# A minibinder for DmlR, mutation by mutation

The surface this binder covers combines exposed strands, the faces of nearby helices and several loops, with hydrophobic side chains set among charged ones. It belongs to DmlR, an HTH-type transcriptional regulator from Halopseudomonas laoshanensis. All structures and binding changes here come from computation, not measurement.

The target sequence, possibly a single domain: MQLGVDDRDVDPIREAVDLVVRLTSNPPDGLVARKLMPVEQILCATPRYLEAAPTIAHPHDLSAHSCLYLGEQERDNRWQFRKDSEWAEVIVDGRYVANHSEIRLDAVLSDLGVGCLPDFMAREAISQGDVVRVLADWEFQAKYSGQAYVLYPPSRFVVPKFRALIDHLVDGLVEPRT

The starting 75-residue minibinder: MFNIQLNGDDDDDLVDRMRRLLREYGDDVDEDLLRRVIRRLRDFLQRFGGDDDVIHVYYRDRDGRFRRRILRKRR

In silico complex, binder last:
């Protein structure tokens, strides 16, 4: 039994497939929203750097350290933290400012200071002991943190190849590589 | 029965709708997140895509500008 599908009327993946990627806590109405991954910005440094530097026990201690930050926007060196009911803000300074997190990770790994990195960029280095989190008991109030989604029109959901594409994307980002 | 209709012949109208969506609902996307997404989509195209398949990824970059990446299977 053949279903009433006409090749001239059905061209699901041959034409452009349109995806929107965004970070948000509140995905918009009217689109299908599929979760990709949470993104947390974290502070990391090598143990070697930390052994040679003043102790970091409070966000204000960062003023005595070289801090590696994004540097794309005004006030990217203004770091804000929260722990329970306490707030802290510090204006950081450092030897190296880079907007590309792979370069910032390399600088951190070279003992250049405390770097602000997306958690997924630092995950392998943390698991290997090459870097450690700094001020992990504080909530770092960073830009570019949130839940990442892929968004698409509901009409795409019925296309099997499109669904397979979305599943491939989600599976590769949600689960860590082993 | 699945009848799949693509309204894709007018790229400018679709691009304008995506631009409006991102202006209204978009936070800036970190380039490293975007790079990971692009890598997964390219992997899909290479392994499962046809020669004529195209993926458009819409996002708002760190400068707040609307961007579109176009991915095709490499030959």
């Amino acid at each position: 039994m053949q279903l009433g599908v006409d090749d001239r009327d059905v061209d699901p993946i041959r034409e452009a497939v349109d995806l929107v990627v965004r970070l948000t806590s509140n995905p918009p109405d009217g689109l299908v929203a599929r979760k990709l991954m949470p993104v947390e910005q974290i502070l990391c440094a090598t143990p070697r750097y930390l052994e040679a530097a003043p102790t970091i026990a409070h966000p204000h201690d960062l003023s005595a350290h070289s801090c590696l930050y994004l540097g794309e926007q005004e006030r990217d060196n203004r770091w804000q933290f929260r722990k329970d009911s306490e707030w802290a803000e510090v204006i950081v300074d450092g030897r190296y400012v880079a907007n590309h997190s792979e370069i910032r990770l390399d600088a951190v790994l070279s003992d250049l200071g405390v770097g602000c990195l997306p958690d997924f960029m630092a995950r392998e280095a943390i698991s290997q002991g090459d870097v450690v989190r700094v001020l992990a008991d504080w909530e770092f109030q960073a830009k570019y943190s949130g839940q990442a989604y892929v968004l698409y029109p509901p009409s795409r959901f019925v296309v099997p190849k499109f669904r397979a594409l979305i599943d491939h994307l989600v599976d590769g980002l949600v689960e860590p590589r082993t | 029965m699945f009848n799949i209709q693509l309204n894709g012949d007018d790229d400018d109208d679709l691009v304008d709708r995506m631009r409006r969506l991102l202006r209204e609902y978009g936070d800036d996307v970190d380039e490293d997140l975007l790079r990971r997404v692009i890598r997964r989509l390219r992997d899909f195209l290479q392994r499962f895509g046809g020669d004529d398949d195209v993926i458009h990824v819409y996002y708002r970059d760190r400068d707040g500008r609307f961007r579109r990446r176009i991915l095709r299977k490499r030959r």

Each step mutates the incumbent, the best design so far, and is compared with it. Mutated residues always belong to the binder.

## Step 1: p.Asp43Ser

Asp43, in the binder's second helix, hydrogen-bonds to target His168. Can serine stand in?

Prediction: Computed binding goes down sharply, and the model cannot place the variant reliably. Serine may be too short, or lack the charge, to hold the histidine.

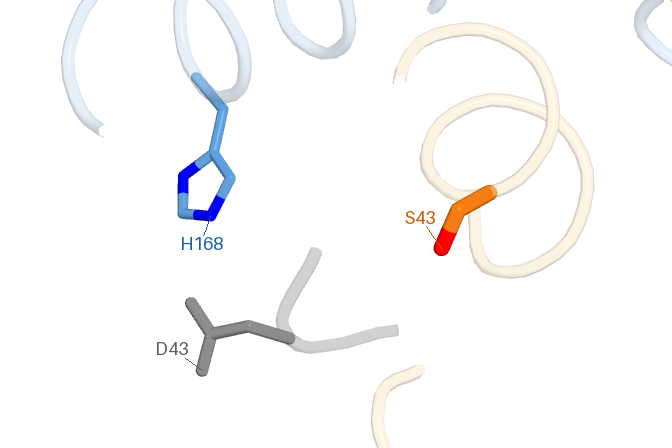
p.Asp43Ser beside target His168, with the old side chain gray, the new one orange and target residues blue. These views use one predicted model apiece and draw its polar contacts as dashes; only those that persist from model to model count as bonds in the text.

## Step 2: p.Asp53Lys and p.Val54Leu

Loop residue Asp53 forms a salt bridge with target Lys161, while Val54 pairs its backbone with target Val17. What do a charge reversal and a longer side chain do?

Prediction: The variant scores below the incumbent. The binder shifts, with Lys53 bridging to target Glu15 and Leu54 resting against Arg14 and Ala16. These contacts may not repay the lost Lys161 bridge.

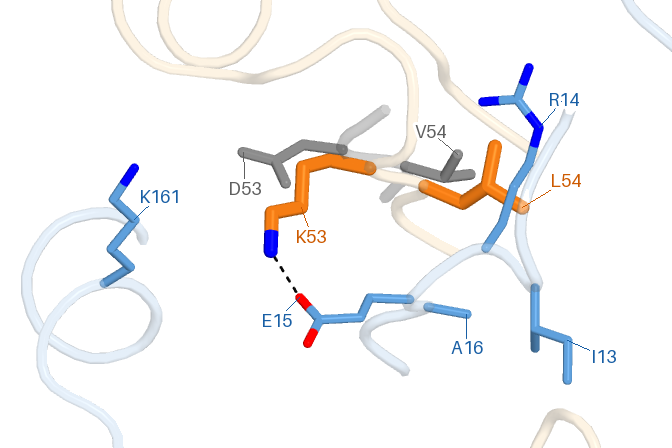
p.Asp53Lys and p.Val54Leu near target Glu15, Ala16 and Lys161.

## Step 3: p.Asp30Glu

Asp30, in the loop before the second helix, grazes target Gln41, Pro118 and Tyr144. Does one extra methylene matter?

Prediction: This is a better predicted binder and becomes the incumbent. Glu30 only brushes target Pro118, so its contacts do not explain the gain. The binder does reposition, bringing its Leu14 and Met18 against target Ala16.

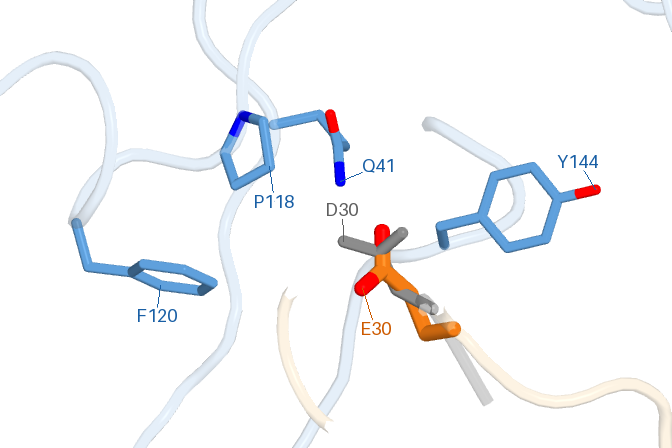
p.Asp30Glu among target Gln41, Pro118 and Tyr144.

## Step 4: p.Phe2Thr, p.Arg35His and p.Leu41Met

In the incumbent's first strand, Phe2 pairs with and packs against target Val21. In the second helix, Arg35 skims target His100 and Glu102, and Leu41 contacts Leu169. How does replacing all three fare?

Prediction: Computed binding goes down, and the binder docks differently. Met41 reaches target Leu19 as well as Leu169, but Thr2 and His35 have no lasting partners. Lost strand pairing is one possible cause.

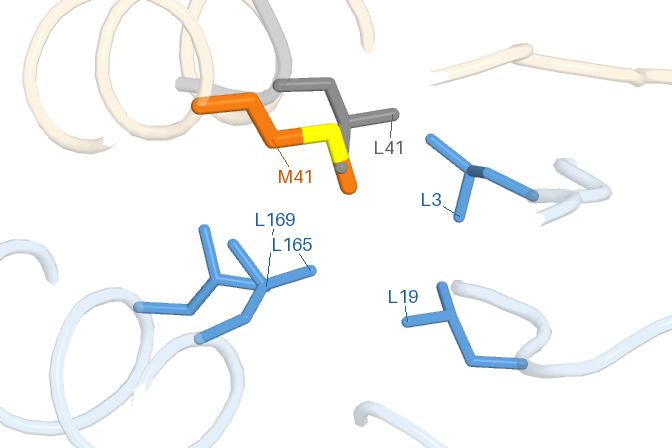
p.Leu41Met near target Leu19, Leu165 and Leu169.

## Step 5: p.Phe44His

Phe44, in the second helix, lies against target Ala164, Leu165 and His168. Will another ring serve?

Prediction: It scores far below the incumbent. His44 touches the same residues, but the binder shifts and its Phe2 parts from target Val21. A smaller, polar ring probably suits this largely hydrophobic patch less well.

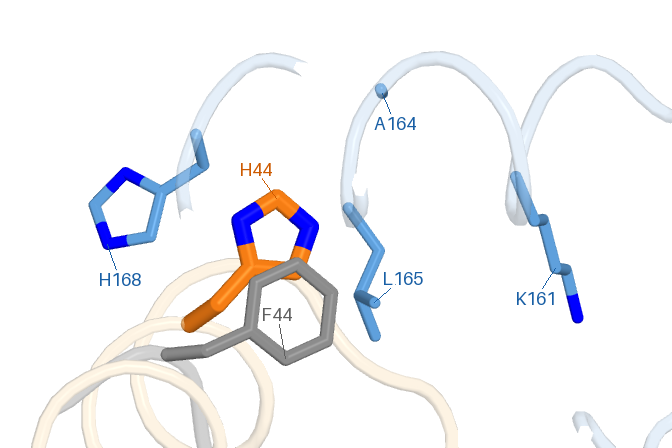
p.Phe44His against target Ala164, Leu165 and His168.

## Step 6: p.Asp32Leu, p.Leu33Glu and p.Arg47Phe

Along the second helix, Asp32 hydrogen-bonds to target Ser101 and contacts Phe120 and Met121. Leu33 rests on target Met37, and Arg47 grazes His168. What if charged and hydrophobic positions trade character?

Prediction: The result is a much poorer predicted binder, with no dependable placement. Removing a hydrogen-bonding side chain and putting charge beside methionine could both hurt, but neither is tested alone.

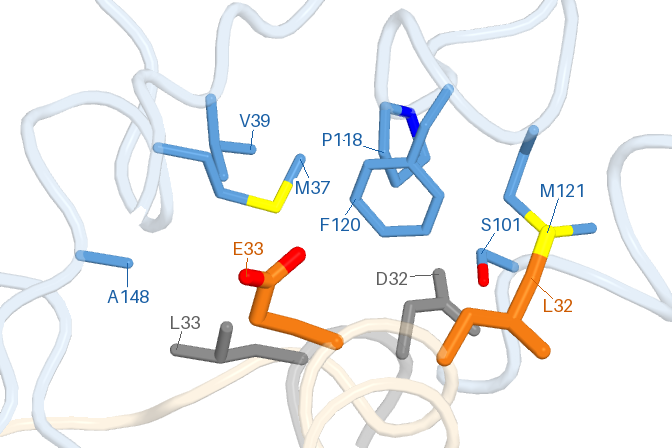
p.Asp32Leu and p.Leu33Glu near target Met37, Ser101 and Phe120.

## Step 7: p.Phe2Tyr and p.Arg40Asn

Phe2 sits against target Val21. Arg40, in the second helix, hydrogen-bonds to target His168 and lies across Gly172 and Leu173. How do an added hydroxyl and a short amide fit?

Prediction: Computed binding goes down steeply, and the docking becomes uncertain. Asparagine may lack reach, or tyrosine may disturb the strand packing.

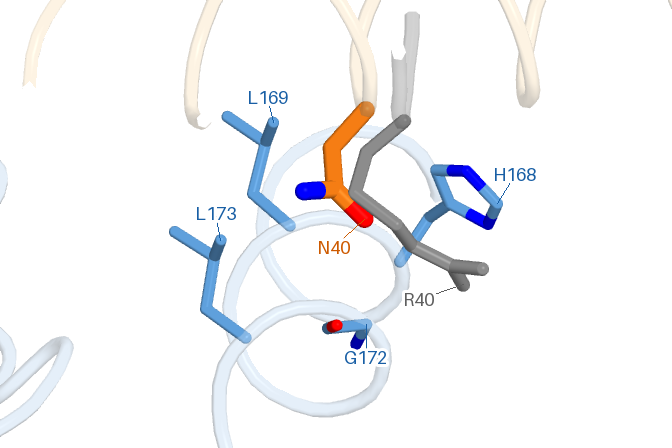
p.Arg40Asn near target His168, Gly172 and Leu173.

## Step 8: p.Ile4Glu

Ile4, in the first strand, makes backbone hydrogen bonds with target Asp18 and Leu19 and packs against the latter. Can this position take a charge?

Prediction: The variant is a poorer predicted binder. Glu4 finds no consistent partner, and binder Met1 and Phe2 lose their contacts as the pose moves. A carboxylate is probably unwelcome beside target Leu19.

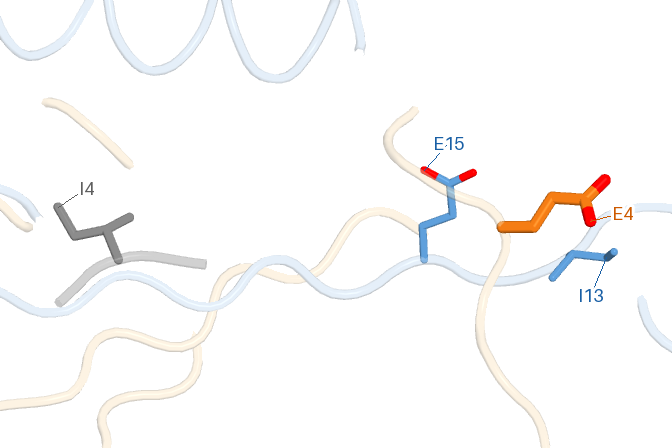
p.Ile4Glu near target Ile13 and Glu15, with the old binder overlaid on the new pose.

## Step 9: p.Phe2Met, p.Ile4Phe and p.Arg47Tyr

Phe2 and Ile4 pair with the target strand at Val21, Asp18 and Leu19, while Arg47 brushes His168. What happens with different hydrophobic shapes and a tyrosine?

Prediction: The design scores far below the incumbent, with no trustworthy pose. The strand may need particular shapes as well as hydrophobicity, though Tyr47 could also be responsible.

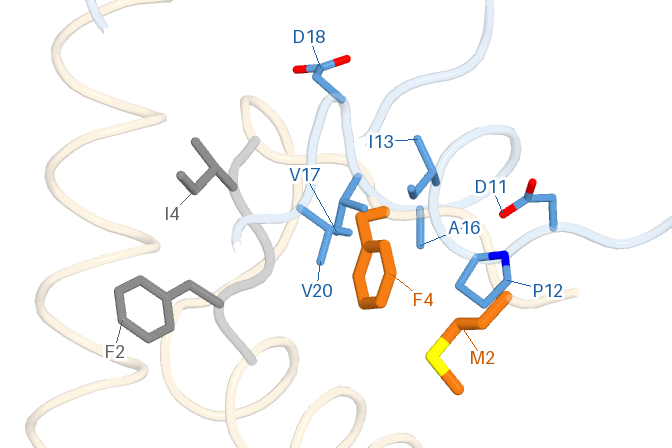
p.Ile4Phe and p.Phe2Met near target Val17, Asp18 and Val20.

## Step 10: p.Leu33Val

Leu33 reaches from the second helix to target Met37. Does a shorter hydrophobic residue work?

Prediction: Computed binding goes down a long way. The binder moves, and Val33 touches target Phe120 instead. Valine has less reach and is less comfortable in helices, and either could explain the drop.

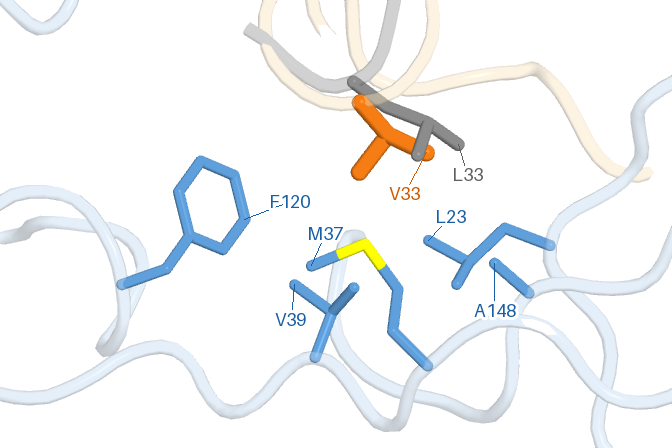
p.Leu33Val near target Met37 and Phe120.

## Step 11: p.Asp28Arg and p.Asp63Arg

Neither loop aspartate has a persistent target contact in the incumbent. What does making both positive do?

Prediction: The pair scores above the incumbent and is carried forward. Arg63 forms a salt bridge with target Glu72, Arg28 grazes Gln73 and Tyr144, and binder Asp27 gains a bridge to target Arg22. Better charge matching is plausible, though neither mutation can take sole credit.

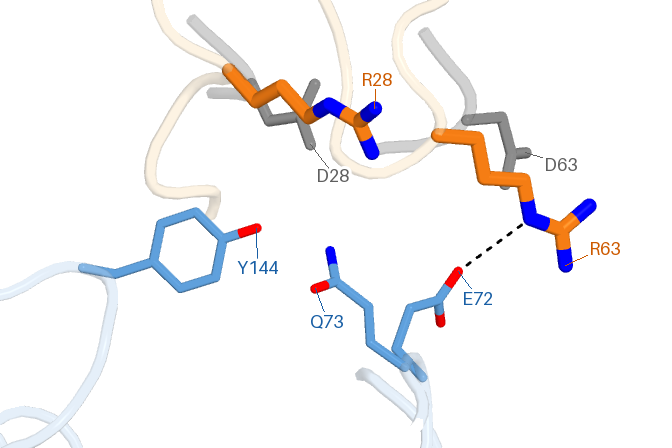
p.Asp28Arg and p.Asp63Arg near target Glu72, Gln73 and Tyr144.

## Step 12: p.Ile4Tyr, p.Asp32Tyr and p.Phe44Lys

Ile4 contacts target Leu19, Asp32 hydrogen-bonds to Ser101, and Phe44 covers Ala164, Leu165 and His168. Can these sites accept two tyrosines and a lysine?

Prediction: This is a far poorer predicted binder, and its position is unresolved. The tyrosines may crowd their sites, and lysine brings charge to a hydrophobic patch.

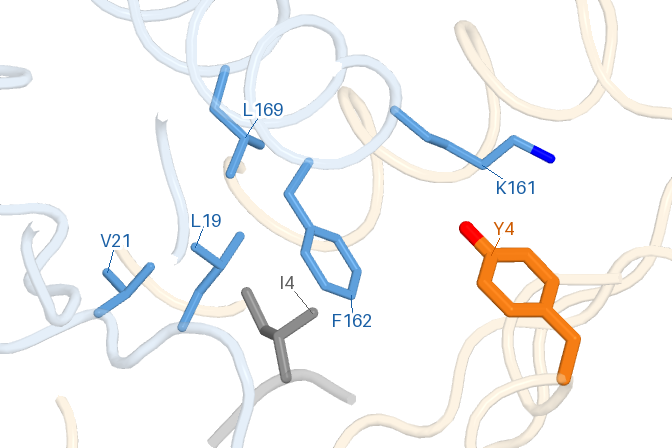
p.Ile4Tyr near target Leu19, Val21 and Phe162.

## Step 13: p.Arg17Met

Arg17, in the first helix, makes only glancing contact with target Glu15. What does methionine do here?

Prediction: Computed binding goes down. Met17 finds target Pro28 and Leu31, but the shifted binder loses the contact from its Leu6 to target Leu165, along with the Asp27 salt bridge. The new packing seems to compete with existing contacts.

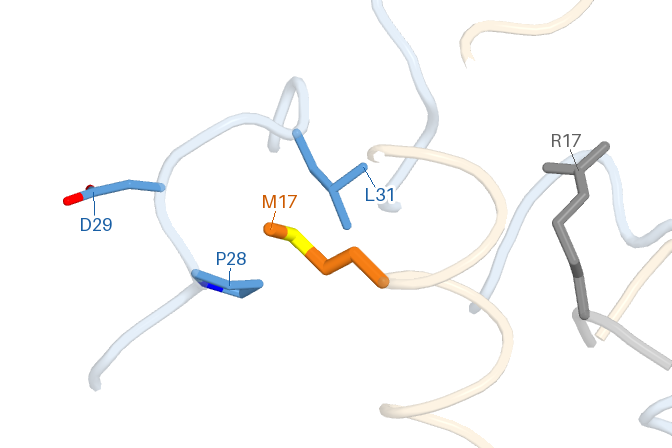
p.Arg17Met near target Pro28 and Leu31, with the old binder overlaid on the new pose.

## Step 14: p.Ile4Asn, p.Leu6Pro and p.Glu30Lys

Ile4 pairs with target Leu19. Leu6, in the same strand, hydrogen-bonds to target Asp18 and packs against Lys161, Phe162 and Leu165. Glu30 now rests on target Leu23 and Tyr144. How do an amide, a proline and a charge reversal fare?

Prediction: The variant scores far below the incumbent and cannot be docked with certainty. Proline lacks a backbone NH and asparagine is polar, so strand disruption is plausible, but Lys30 may contribute.

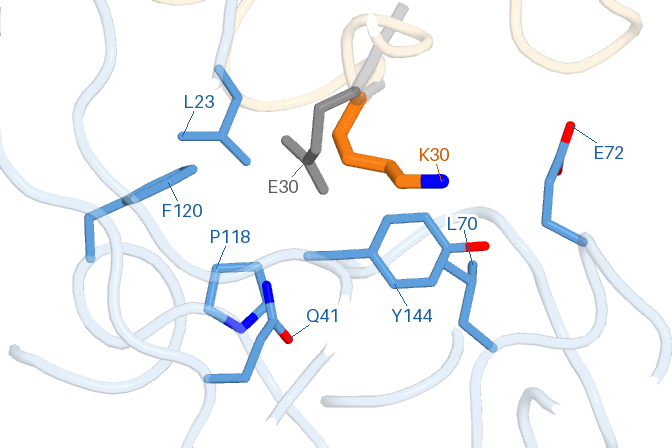
p.Glu30Lys near target Leu23, Glu72 and Tyr144.

## Step 15: p.Asn3Ile

Asn3, in the first strand, leans on target Val17. Does a hydrophobic replacement matter?

Prediction: Computed binding is essentially unchanged, so the incumbent stays. Ile3 keeps the same partner, suggesting a tolerant position.

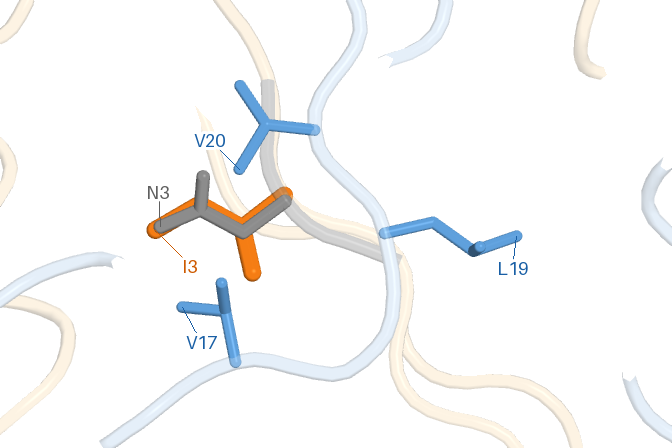
p.Asn3Ile beside target Val17, Leu19 and Val20.

## Step 16: p.Arg40Glu

Arg40 hydrogen-bonds to target His168 and packs against Gly172 and Leu173. What does reversing its charge do?

Prediction: It scores about level with the incumbent and is not kept. Glu40 retains a backbone hydrogen bond to target His168 and the packing on Gly172 and Leu173. Reach may matter more here than charge.

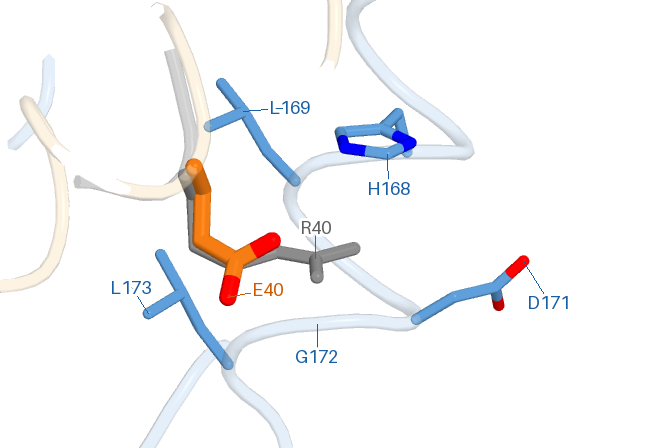
p.Arg40Glu beside target His168, Gly172 and Leu173.

## Step 17: p.Phe44Leu and p.Arg62Ser

Phe44 covers target Ala164, Leu165 and His168, and loop residue Arg62 touches Leu70. Will smaller side chains do?

Prediction: Together they make a poorer predicted binder, docked differently. Leu44 trades target Ala164 for Leu169, and Ser62 contacts Glu72. The result fits a preference for phenylalanine at position 44, without isolating it.

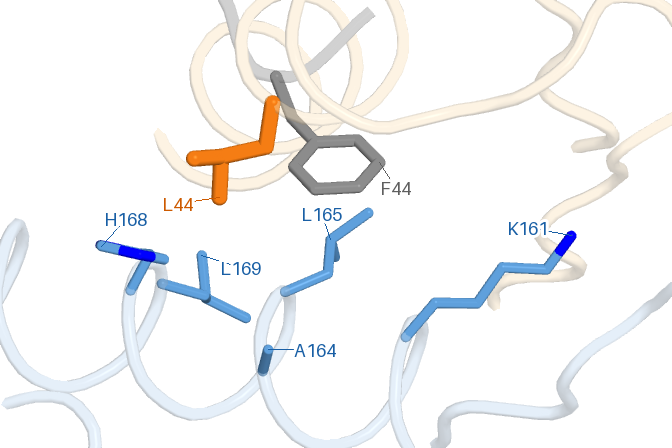
p.Phe44Leu near target Ala164, Leu165, His168 and Leu169.

## Step 18: p.Asn3Leu, p.Arg36Leu and p.Arg40Glu

Asn3 touches target Val17, and Arg40 bonds to His168. Arg36, in the second helix, packs against target Met37 and Phe120 and bridges to Glu175, but sits near the like charge of Arg123. How do two leucines and a glutamate combine?

Prediction: Computed binding goes up, giving a new incumbent. Leu3 contacts target Val17 and Val20, Leu36 meets Phe120 and Pro176, and Glu40 bonds to His168. Since Glu40 alone made little difference, added hydrophobic packing and relief of repulsion are plausible causes, though neither leucine is isolated.

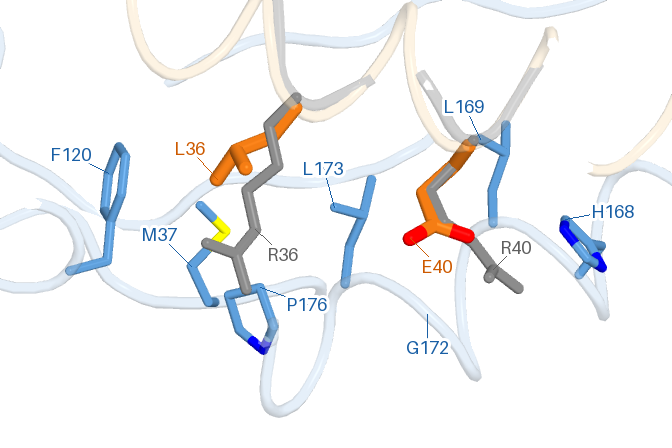
p.Arg36Leu and p.Arg40Glu near target Phe120, His168 and Pro176.

## The best design

The design from step 18 is a far better predicted binder than the start, with a confidently modelled interface. It carries p.Asn3Leu, p.Asp28Arg, p.Asp30Glu, p.Arg36Leu, p.Arg40Glu and p.Asp63Arg.

Its sequence: MFLIQLNGDDDDDLVDRMRRLLREYGDRVEEDLLRLVIRELRDFLQRFGGDDDVIHVYYRDRRGRFRRRILRKRR

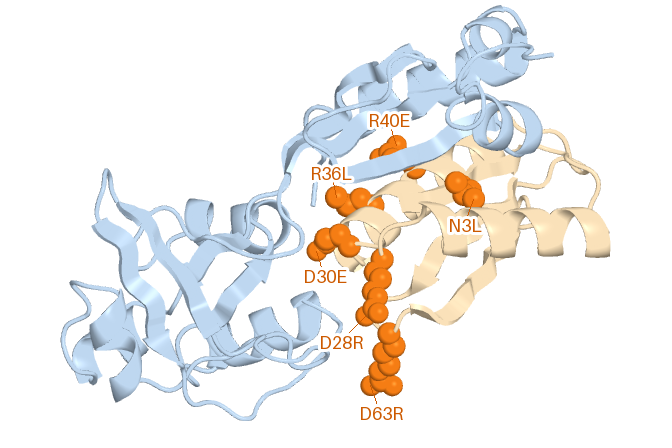
The final complex, with the target pale blue, the binder pale orange and side chains that differ from the start as orange spheres.

## What DmlR wants from a binder

The predictions favor a binder strand paired along target Asp18 to Val21, with hydrophobic Phe2, Ile4 and Leu6. Beside it, they favor a helix placing Leu33 on target Met37, Phe44 on Ala164 and Leu165, and Asp43 within hydrogen-bonding reach of His168. Binder Asp32 keeps its bond to target Ser101, though it was never changed alone.

Position 40 accepts long side chains of either charge, and position 3 is tolerant. Glutamate at 30 is favored over aspartate. Leucines at 3 and 36 and arginines at 28 and 63 are supported only in combination.

The changes to avoid, on these predictions, are charge at position 4, a polar ring at 44, shorter side chains at 33 or 43, and new hydrophobic contacts that pull the binder away from those it already makes.